Researcher: The target is Gypsy retrotransposon integrase-like protein 1 from Plakobranchidae, possibly a single domain of it: MVPRVPLEKVPLVDFPFKRVALDIVGPINPPSEAGHRFILTLIDYATRYAEAVPLRKIDTETVAEALVDIYSRLGVPEEVLSDQGTQFMSDCMKEVCRLLGIK

The starting antibody Fv, numbered sequentially along each chain, is: VH: QVKLVESGGGVVQPGRSLRLSCEASGFNSIIYYDHWVRQAPGKGLEWVAVILNIDGGTYYADSVKGRFTISRDNSKNTVFMQMDSLRAEDTAVYYCHRIEYRRNSQLYYWGQGTLVTVSS VL: DIQMTQSPSTLSASVGDRVTITCRASQSISNDLAWYQQKAGKAPKLLIYKASTLYSGVPSRFSGSGSETDFTLTISSLQPDDVATYYCQQNDDTPWTFGQGTKVEIK

Predicted structure:
């Protein structure tokens, strides 16, 4: 008699917040009471969890600070997908790394 | 898809109160503004109030400040307008109106309206 | 408050006519202007937003133009279905204000 050995389970699921989609929505009217006219959205591909951060403007510094706020709570993703311009996103990522002190 | 249904209209005497409700269904956007817009019989449209879902901020027309309060119950996906100290000039059809903000577009939704009549 | 002045108040034209409705803001509103159509007993229906962007599902005979303070809604060829009251609305600053309306009729 040959004993039966159970098959190993293979993990198929990405970690939460490994791959995210990033978009900027706006301008919104009226602005918020604090003057925000745009909203940065971040959606996790694995969980479909969404973040929304109000922005006063869409420049590198403002977007980077919003991303740092999200990443400090949820972790830094391995991949960011965005339809924003490649140079703009590169500049934002450089500023994020500077603010978090990482490479 | 979003469907907006207003309720709570009726006939009341001046100085009394009413509470309007706007129930949203089929909605899954994370960024939207809810408005009340009114139209007196035979007259034009008048914007009344807005509430922002992102921070709960509110804005009012001068004609209703201090008397009307817009609010939300997110658990019921419902917008309210508490109307206090009602006056004859508040007689109107009240429309619930939502603007959804999407990445490259804005989507506009209107309810069918609810009639408020303020008369002695 | 930003005042919105529409002209004319009433317009009567024949089927096929080019119809023009104007809207003037009391101060610059950039391109933060919407045009609505309202038929009797119905809720308003958006035609144009951001002064010139045609809303999805609106016939291409409708167009909007203008910026800052002077805006125009044009119906290139009036149809019977276009009998309605038309409103402009600024959404640049609160309170959001509507024009007084333009009633369009067919002769």
């Amino acid at each position: 008699m040959v004993p039966r050995v159970p098959l190993e389970k293979v993990p198929l699921v990405d970690f939460p917040f490994k791959r995210v989609a990033l978009d900027i929505v706006g301008p919104i009217n009226p602005p918020s009471e604090a003057g925000h006219r745009f909203i940065l959205t971040l959606i996790d591909y694995a969980t479909r969890y969404a973040e929304a951060v109000p922005l006063r403007k869409i420049d590198t510094e403002t977007v980077a600070e919003a991303l740092v706020d999200i990443y400090s709570r949820l972790g830094v993703p391995e991949e960011v997908l965005s339809d924003q311009g490649t140079q703009f996103m590169s500049d934002c990522m450089k500023e994020v790394c500077r603010l978090l002190g990482i490479k | 898809q979003v469907k907006l249904v207003e309720s709570g209209g009726g006939v009341v005497q001046p100085g009394r109160s009413l509470r309007l409700s706007c129930e949203a269904s089929g909605f899954n956007s994370i960024i939207y503004y809810d408005h009340w817009v009114r139209q007196a019989p035979g007259k034009g449209l008048e914007w009344v109030a807005v509430i922002l879902n992102i921070d709960g901020g509110t804005y009012y027309a001068d004609s209703v400040k201090g008397r009307f309060t817009i609010s939300r119950d997110n658990s019921k996906n419902t917008v309210f307008m508490q109307m206090d100290s009602l006056r004859a000039e508040d007689t109107a059809v009240y429309y619930c109106h939502r603007i959804e903000y999407r990445r490259n577009s804005q989507l506009y939704y209107w309810g069918q309206g609810t009639l408020v009549t303020v008369s002695s | 408050d930003i005042q919105m002045t529409q002209s004319p108040s009433t317009l009567s034209a024949s089927v096929g006519d080019r119809v023009t409705i104007t809207c003037r803001a009391s101060q610059s509103i950039s391109n933060d202007l919407a045009w609505y159509q309202q038929k009797a007993g119905k809720a308003p229906k958006l035609l144009i937003y951001k002064a010139s962007t045609l809303y999805s599902g609106v016939p291409s005979r409708f167009s909007g133009s203008g910026s800052e303070t002077d805006f125009t809604l044009t119906i290139s060829s009036l149809q019977p279905d276009d009998v309605a009251t038309y409103y402009c609305q600024q959404n640049d600053d609160t309170p959001w204000t509507f024009g007084q309306g333009t009633k369009v009729e067919i002769k």

Modeller: Every structure and binding effect here is predicted by computation, not measured.

Researcher: What does VH L52Y do in CDR-H2?

Modeller: It ranks far worse than the starting design. VH L52 rests against target S32, whereas tyrosine leaves the complex without a reliable pose. The larger ring may crowd this target loop.

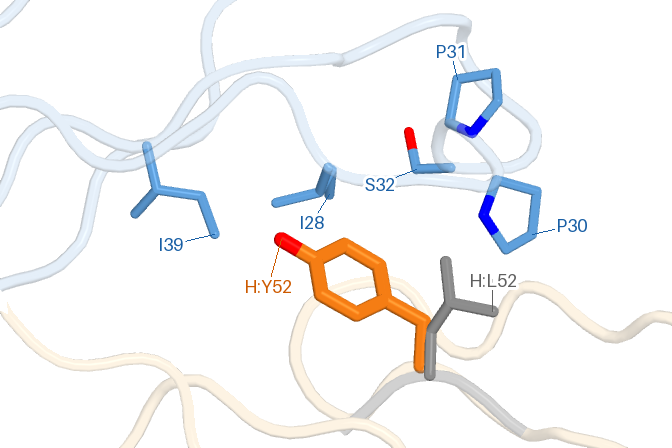
VH L52Y near target P30, P31 and S32, with the old side chain gray, the new one orange and target residues blue. The close-ups each come from a single predicted structure, whose polar contacts are dashed; the text goes by what most predictions agree on, which may be fewer bonds.

Researcher: And VL D32N, in CDR-L1?

Modeller: It ranks about level, so the starting design stays. The aspartate only grazes target N29, and the neutral amide hydrogen-bonds to it, with no evident benefit.

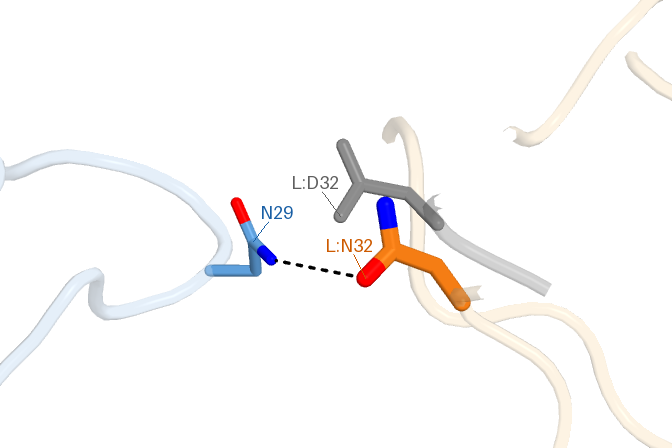
VL D32N beside target N29.

Researcher: How does VH Y33F fare in CDR-H1?

Modeller: It is computed to be unfavorable. The tyrosine lies against target I28, N29 and P30 and hydrogen-bonds to the P30 backbone. Phenylalanine lacks the hydroxyl and gives no dependable pose, suggesting that the ring needs a polar anchor.

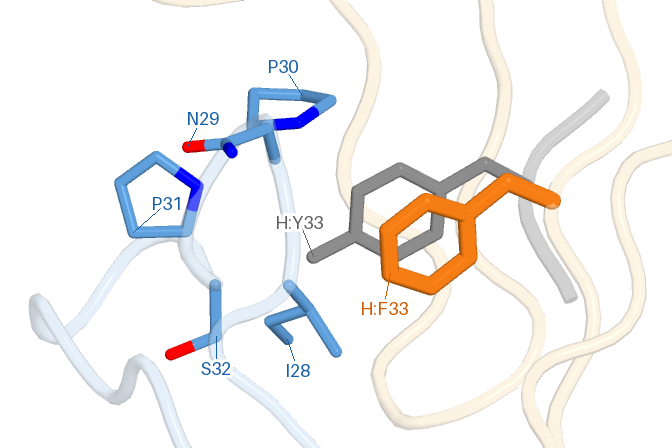
VH Y33F with target I28, N29 and P30.

Researcher: What about VH Y33H?

Modeller: That is a predicted gain, and it becomes the current lead. Histidine touches the same target residues but hydrogen-bonds to the backbone of N29 instead of P30. VH L52 shifts from target S32 to P30, and VH D55 now meets S32. A smaller ring that still bonds to backbone seems to suit this loop.

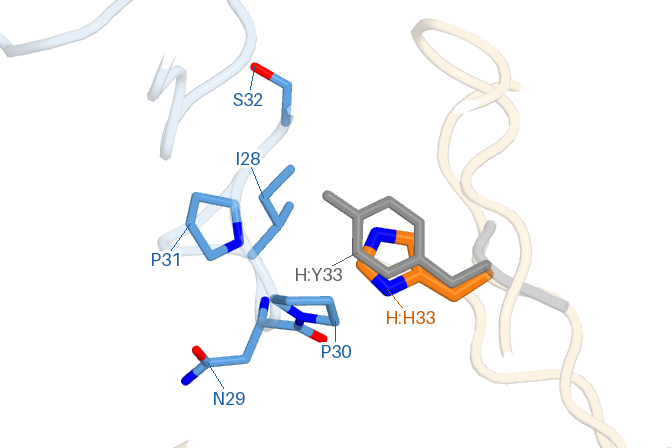
VH Y33H with target I28, N29 and P30.

Researcher: With that histidine in place, what does VH L52F do?

Modeller: It is far inferior by the score. Leucine now sits against target P30, and phenylalanine yields no trustworthy pose. Both aromatics rank poorly, which points to bulk or shape more than tyrosine's hydroxyl.

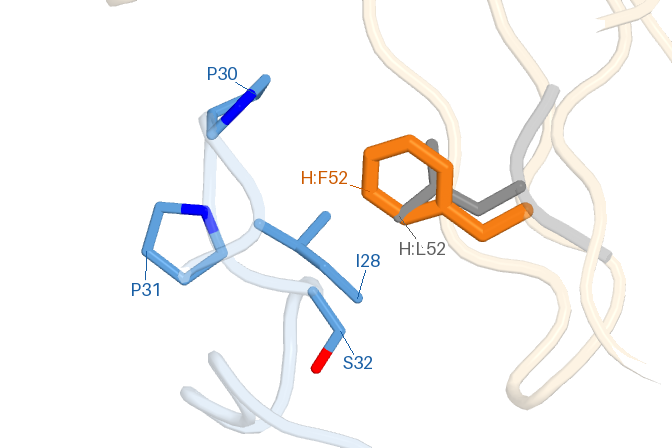
VH L52F near target P30, P31 and S32.

Researcher: And VH I54L, further along CDR-H2?

Modeller: It is predicted to destabilize the complex greatly. Isoleucine contacts target I39 and P54, while leucine leaves the pose uncertain. The two are equally large and similarly hydrophobic, so the position of the branch may matter.

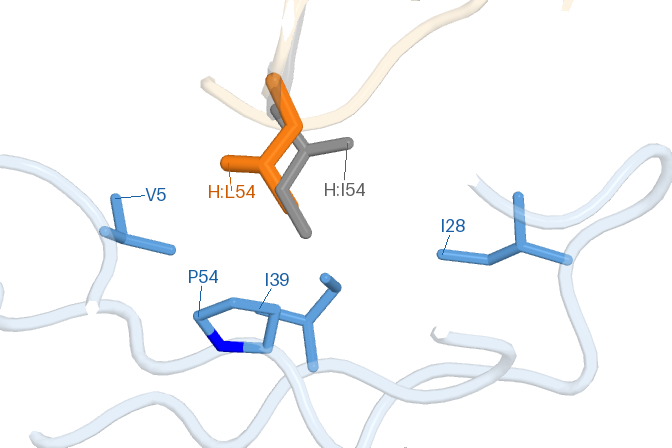
VH I54L near target I39 and P54.

Researcher: What happens with VH Y59L, also in CDR-H2?

Modeller: It ranks worse. Tyrosine covers target P30 and hydrogen-bonds to the P31 backbone; with leucine, no convincing pose emerges. Leucine offers neither a flat face for proline nor a hydroxyl, and either could be what is missed.

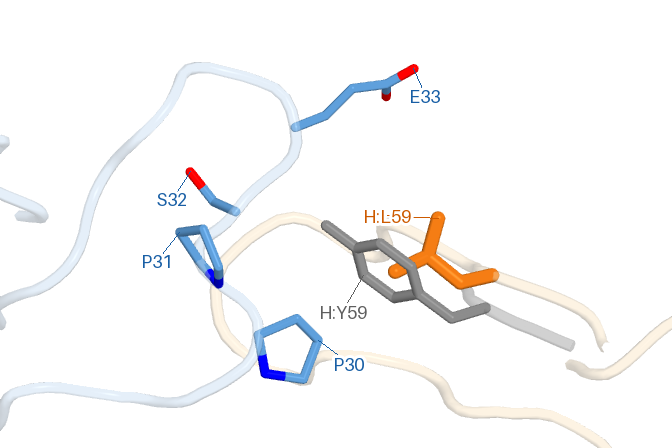
VH Y59L near target P30 and P31.

Researcher: How about VH I31V in CDR-H1?

Modeller: It is computed to be favorable and joins VH Y33H in the current lead. Valine keeps isoleucine's contacts with target V25 and I39, and neighboring VH I30 now reaches target I43. Removing a carbon may let the loop settle better onto these hydrophobic strands.

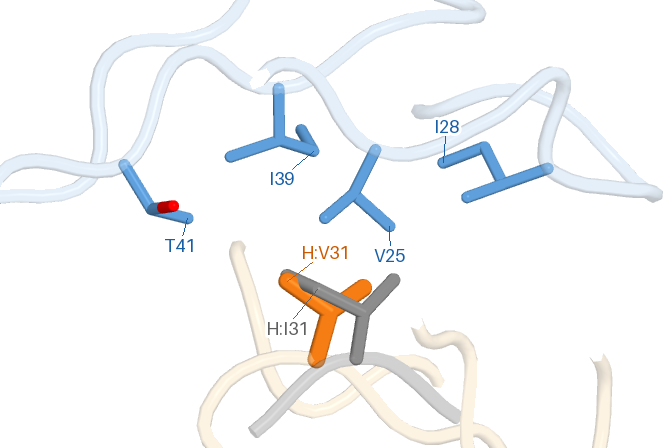
VH I31V with target V25, I39 and T41.

Researcher: What does VH L52F do on this background?

Modeller: It again brings a large predicted loss. Leucine's contact with target P30 gives way to an unreliable pose, so trimming VH position 31 apparently makes no room for the ring.

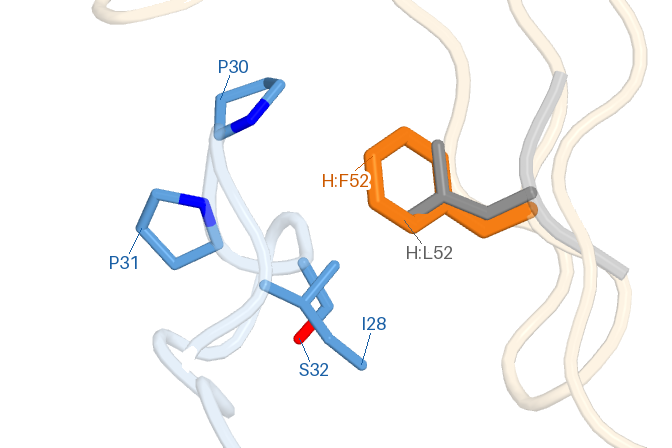
VH L52F near target I28, P30 and S32.

Researcher: And VH G26L, at the start of CDR-H1?

Modeller: It is inferior by the score. Glycine just brushes target M1, and leucine finds no lasting contact. The contacts do not explain the drop, though the loop may need glycine's backbone freedom.

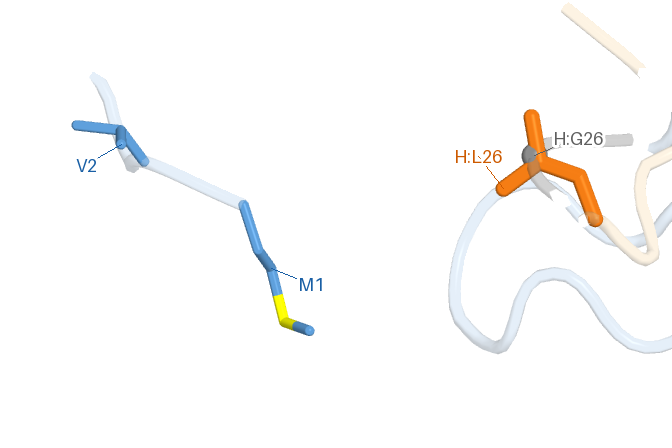
VH G26L near target M1 and V2.

Researcher: In CDR-H3, what comes of VH Y101W?

Modeller: The ranking hardly moves, and the current lead keeps tyrosine. That residue touches target I28 and hydrogen-bonds to the N29 backbone. Tryptophan spreads over target P27, I28 and N29 without that bond, perhaps an even trade of polar contact for surface.

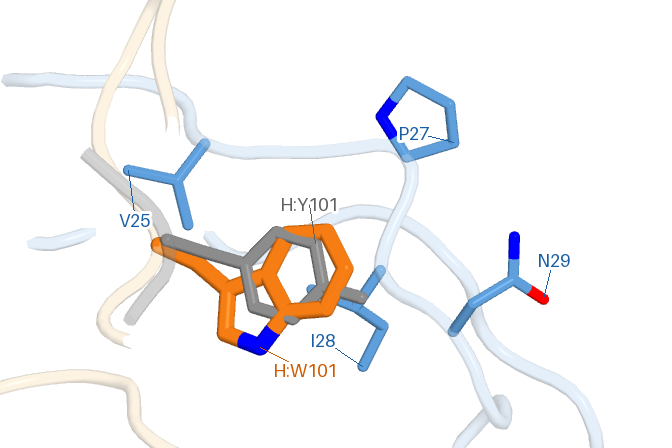
VH Y101W with target P27, I28 and N29.

Researcher: What about VH R103H in the same loop?

Modeller: It is computed to be roughly neutral and is not kept. Arginine forms salt bridges with target D23 and D83. Histidine still touches both, but trades the bridges for a hydrogen bond to target Q84. Charge pairing here therefore looks dispensable.

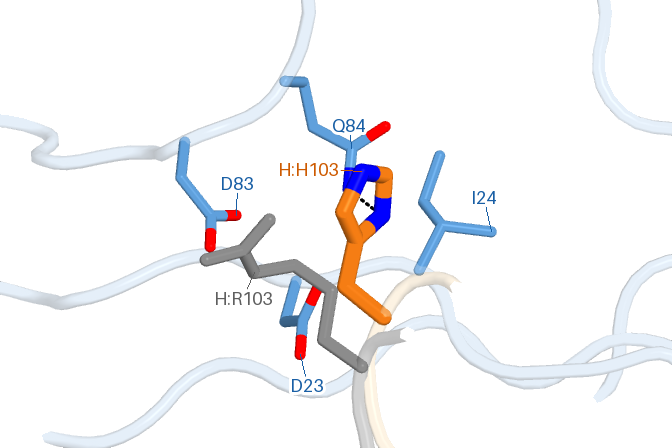
VH R103H with target D23, D83 and Q84.

Researcher: And VH R102P, between those two?

Modeller: It ranks much worse. Arginine makes only glancing contact with target V25, yet proline leaves no credible pose. Proline restricts the backbone and removes its NH, so it may distort CDR-H3.

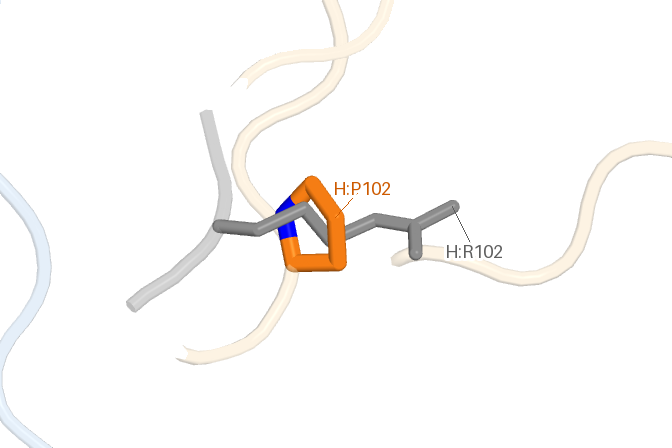
VH R102P, with no target residue close enough to draw.

Researcher: How does VL W96Y fare in CDR-L3?

Modeller: It is computed to be strongly unfavorable. Tryptophan lies against target N29 and P30. Tyrosine keeps only P30, and VL T94 loses its own contact with that proline, so the substitute ring may seat the target loop poorly.

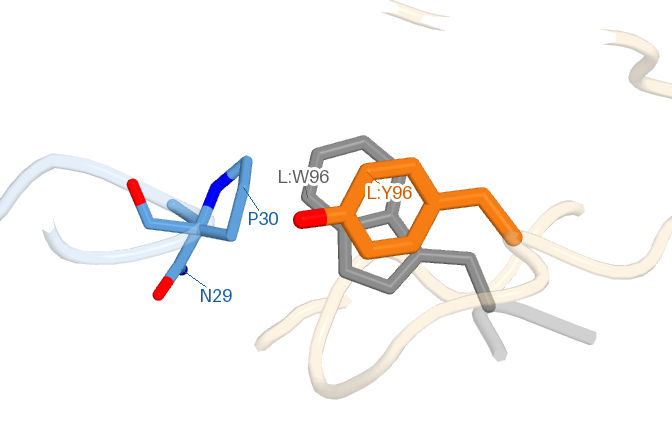
VL W96Y with target N29 and P30.

Researcher: What does VL D32E do?

Modeller: It makes little predicted difference, so aspartate stays. The longer glutamate turns a marginal contact with target N29 into a hydrogen bond. As with asparagine, that bond seems to add little.

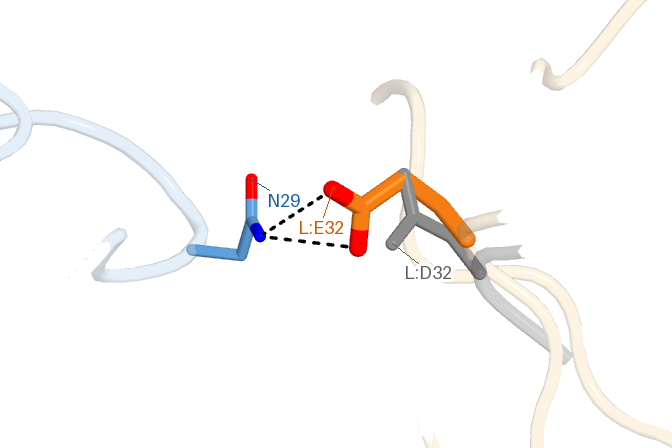
VL D32E beside target N29.

Researcher: And VL W96T?

Modeller: It is predicted to stabilize the complex and enters the current lead. Threonine gives up tryptophan's contacts with target N29 and P30 and makes no steady ones itself. Elsewhere, VH R102 and N104 form backbone-to-backbone hydrogen bonds with target G26, VH Y101 reaches target P27, and VH R103 loses its salt bridge to target D83. Removing the ring, which tyrosine does not do, may let the target settle against the CDR-H3 backbone.

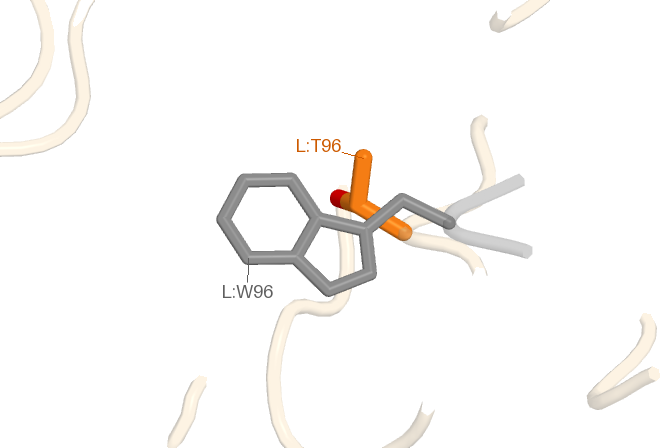
VL W96T, with the old binder laid onto the new pose and no target residue close enough to draw.

Researcher: With threonine there, what does VH Y101W do?

Modeller: Now it is a large predicted loss. Tyrosine touches target P27 and I28 and bonds to the N29 backbone; tryptophan touches V25, I28 and N29 and bonds to the P27 backbone. VH R103 regains contact with target D23 and its salt bridge to D83, but both backbone bonds to target G26 disappear. A ring tolerated earlier seems to disrupt this newer pairing.

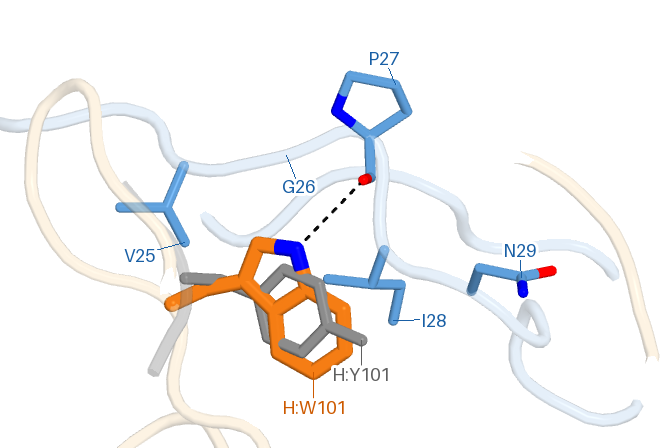
VH Y101W with target V25, G26, P27, I28 and N29.

Researcher: Which candidate is best overall?

Modeller: The one combining the mutations VH Y33H, VH I31V and VL W96T. It ranks far better than the start, and its predicted interface is moderately confident: VH: QVKLVESGGGVVQPGRSLRLSCEASGFNSIVYHDHWVRQAPGKGLEWVAVILNIDGGTYYADSVKGRFTISRDNSKNTVFMQMDSLRAEDTAVYYCHRIEYRRNSQLYYWGQGTLVTVSS VL: DIQMTQSPSTLSASVGDRVTITCRASQSISNDLAWYQQKAGKAPKLLIYKASTLYSGVPSRFSGSGSETDFTLTISSLQPDDVATYYCQQNDDTPTTFGQGTKVEIK

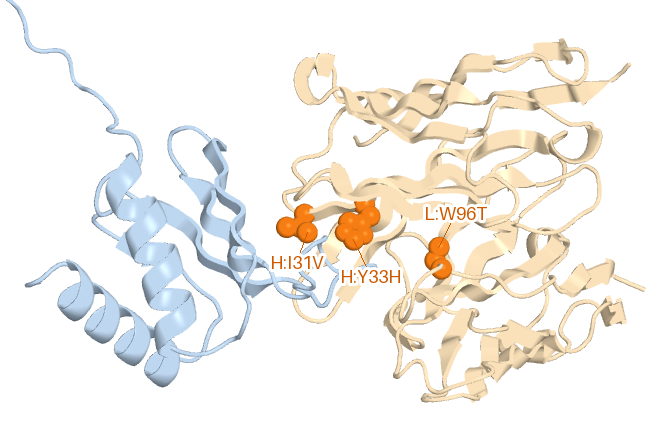
The final complex, with the target pale blue, the binder pale orange and the changed side chains as orange spheres.

Researcher: What does this target want from a binder?

Modeller: The predictions favor a close fit around the target loop from G26 to S32. That means small, polar histidine at VH 33, leucine at VH 52, and tyrosines at VH 59 and 101 that bond to target backbone. A small residue at VL 96 appears to let the VH R102 and N104 backbones pair with target G26, while VL N91, D93 and T94 hydrogen-bond to target N29.

On the target strands, they favor branched hydrophobic side chains: VH I30 against T41, I43 and A50, VH V31 against V25 and I39, and VH I54 against I39.

They disfavor aromatics at VH 52, phenylalanine at VH 33, leucine at VH 26, 54 or 59, proline at VH 102, tyrosine at VL 96, and tryptophan at VH 101 once the backbone pairing forms. Hydrogen bonds from VL 32 and salt bridges from VH 103 appear to matter less than shape and backbone bonding.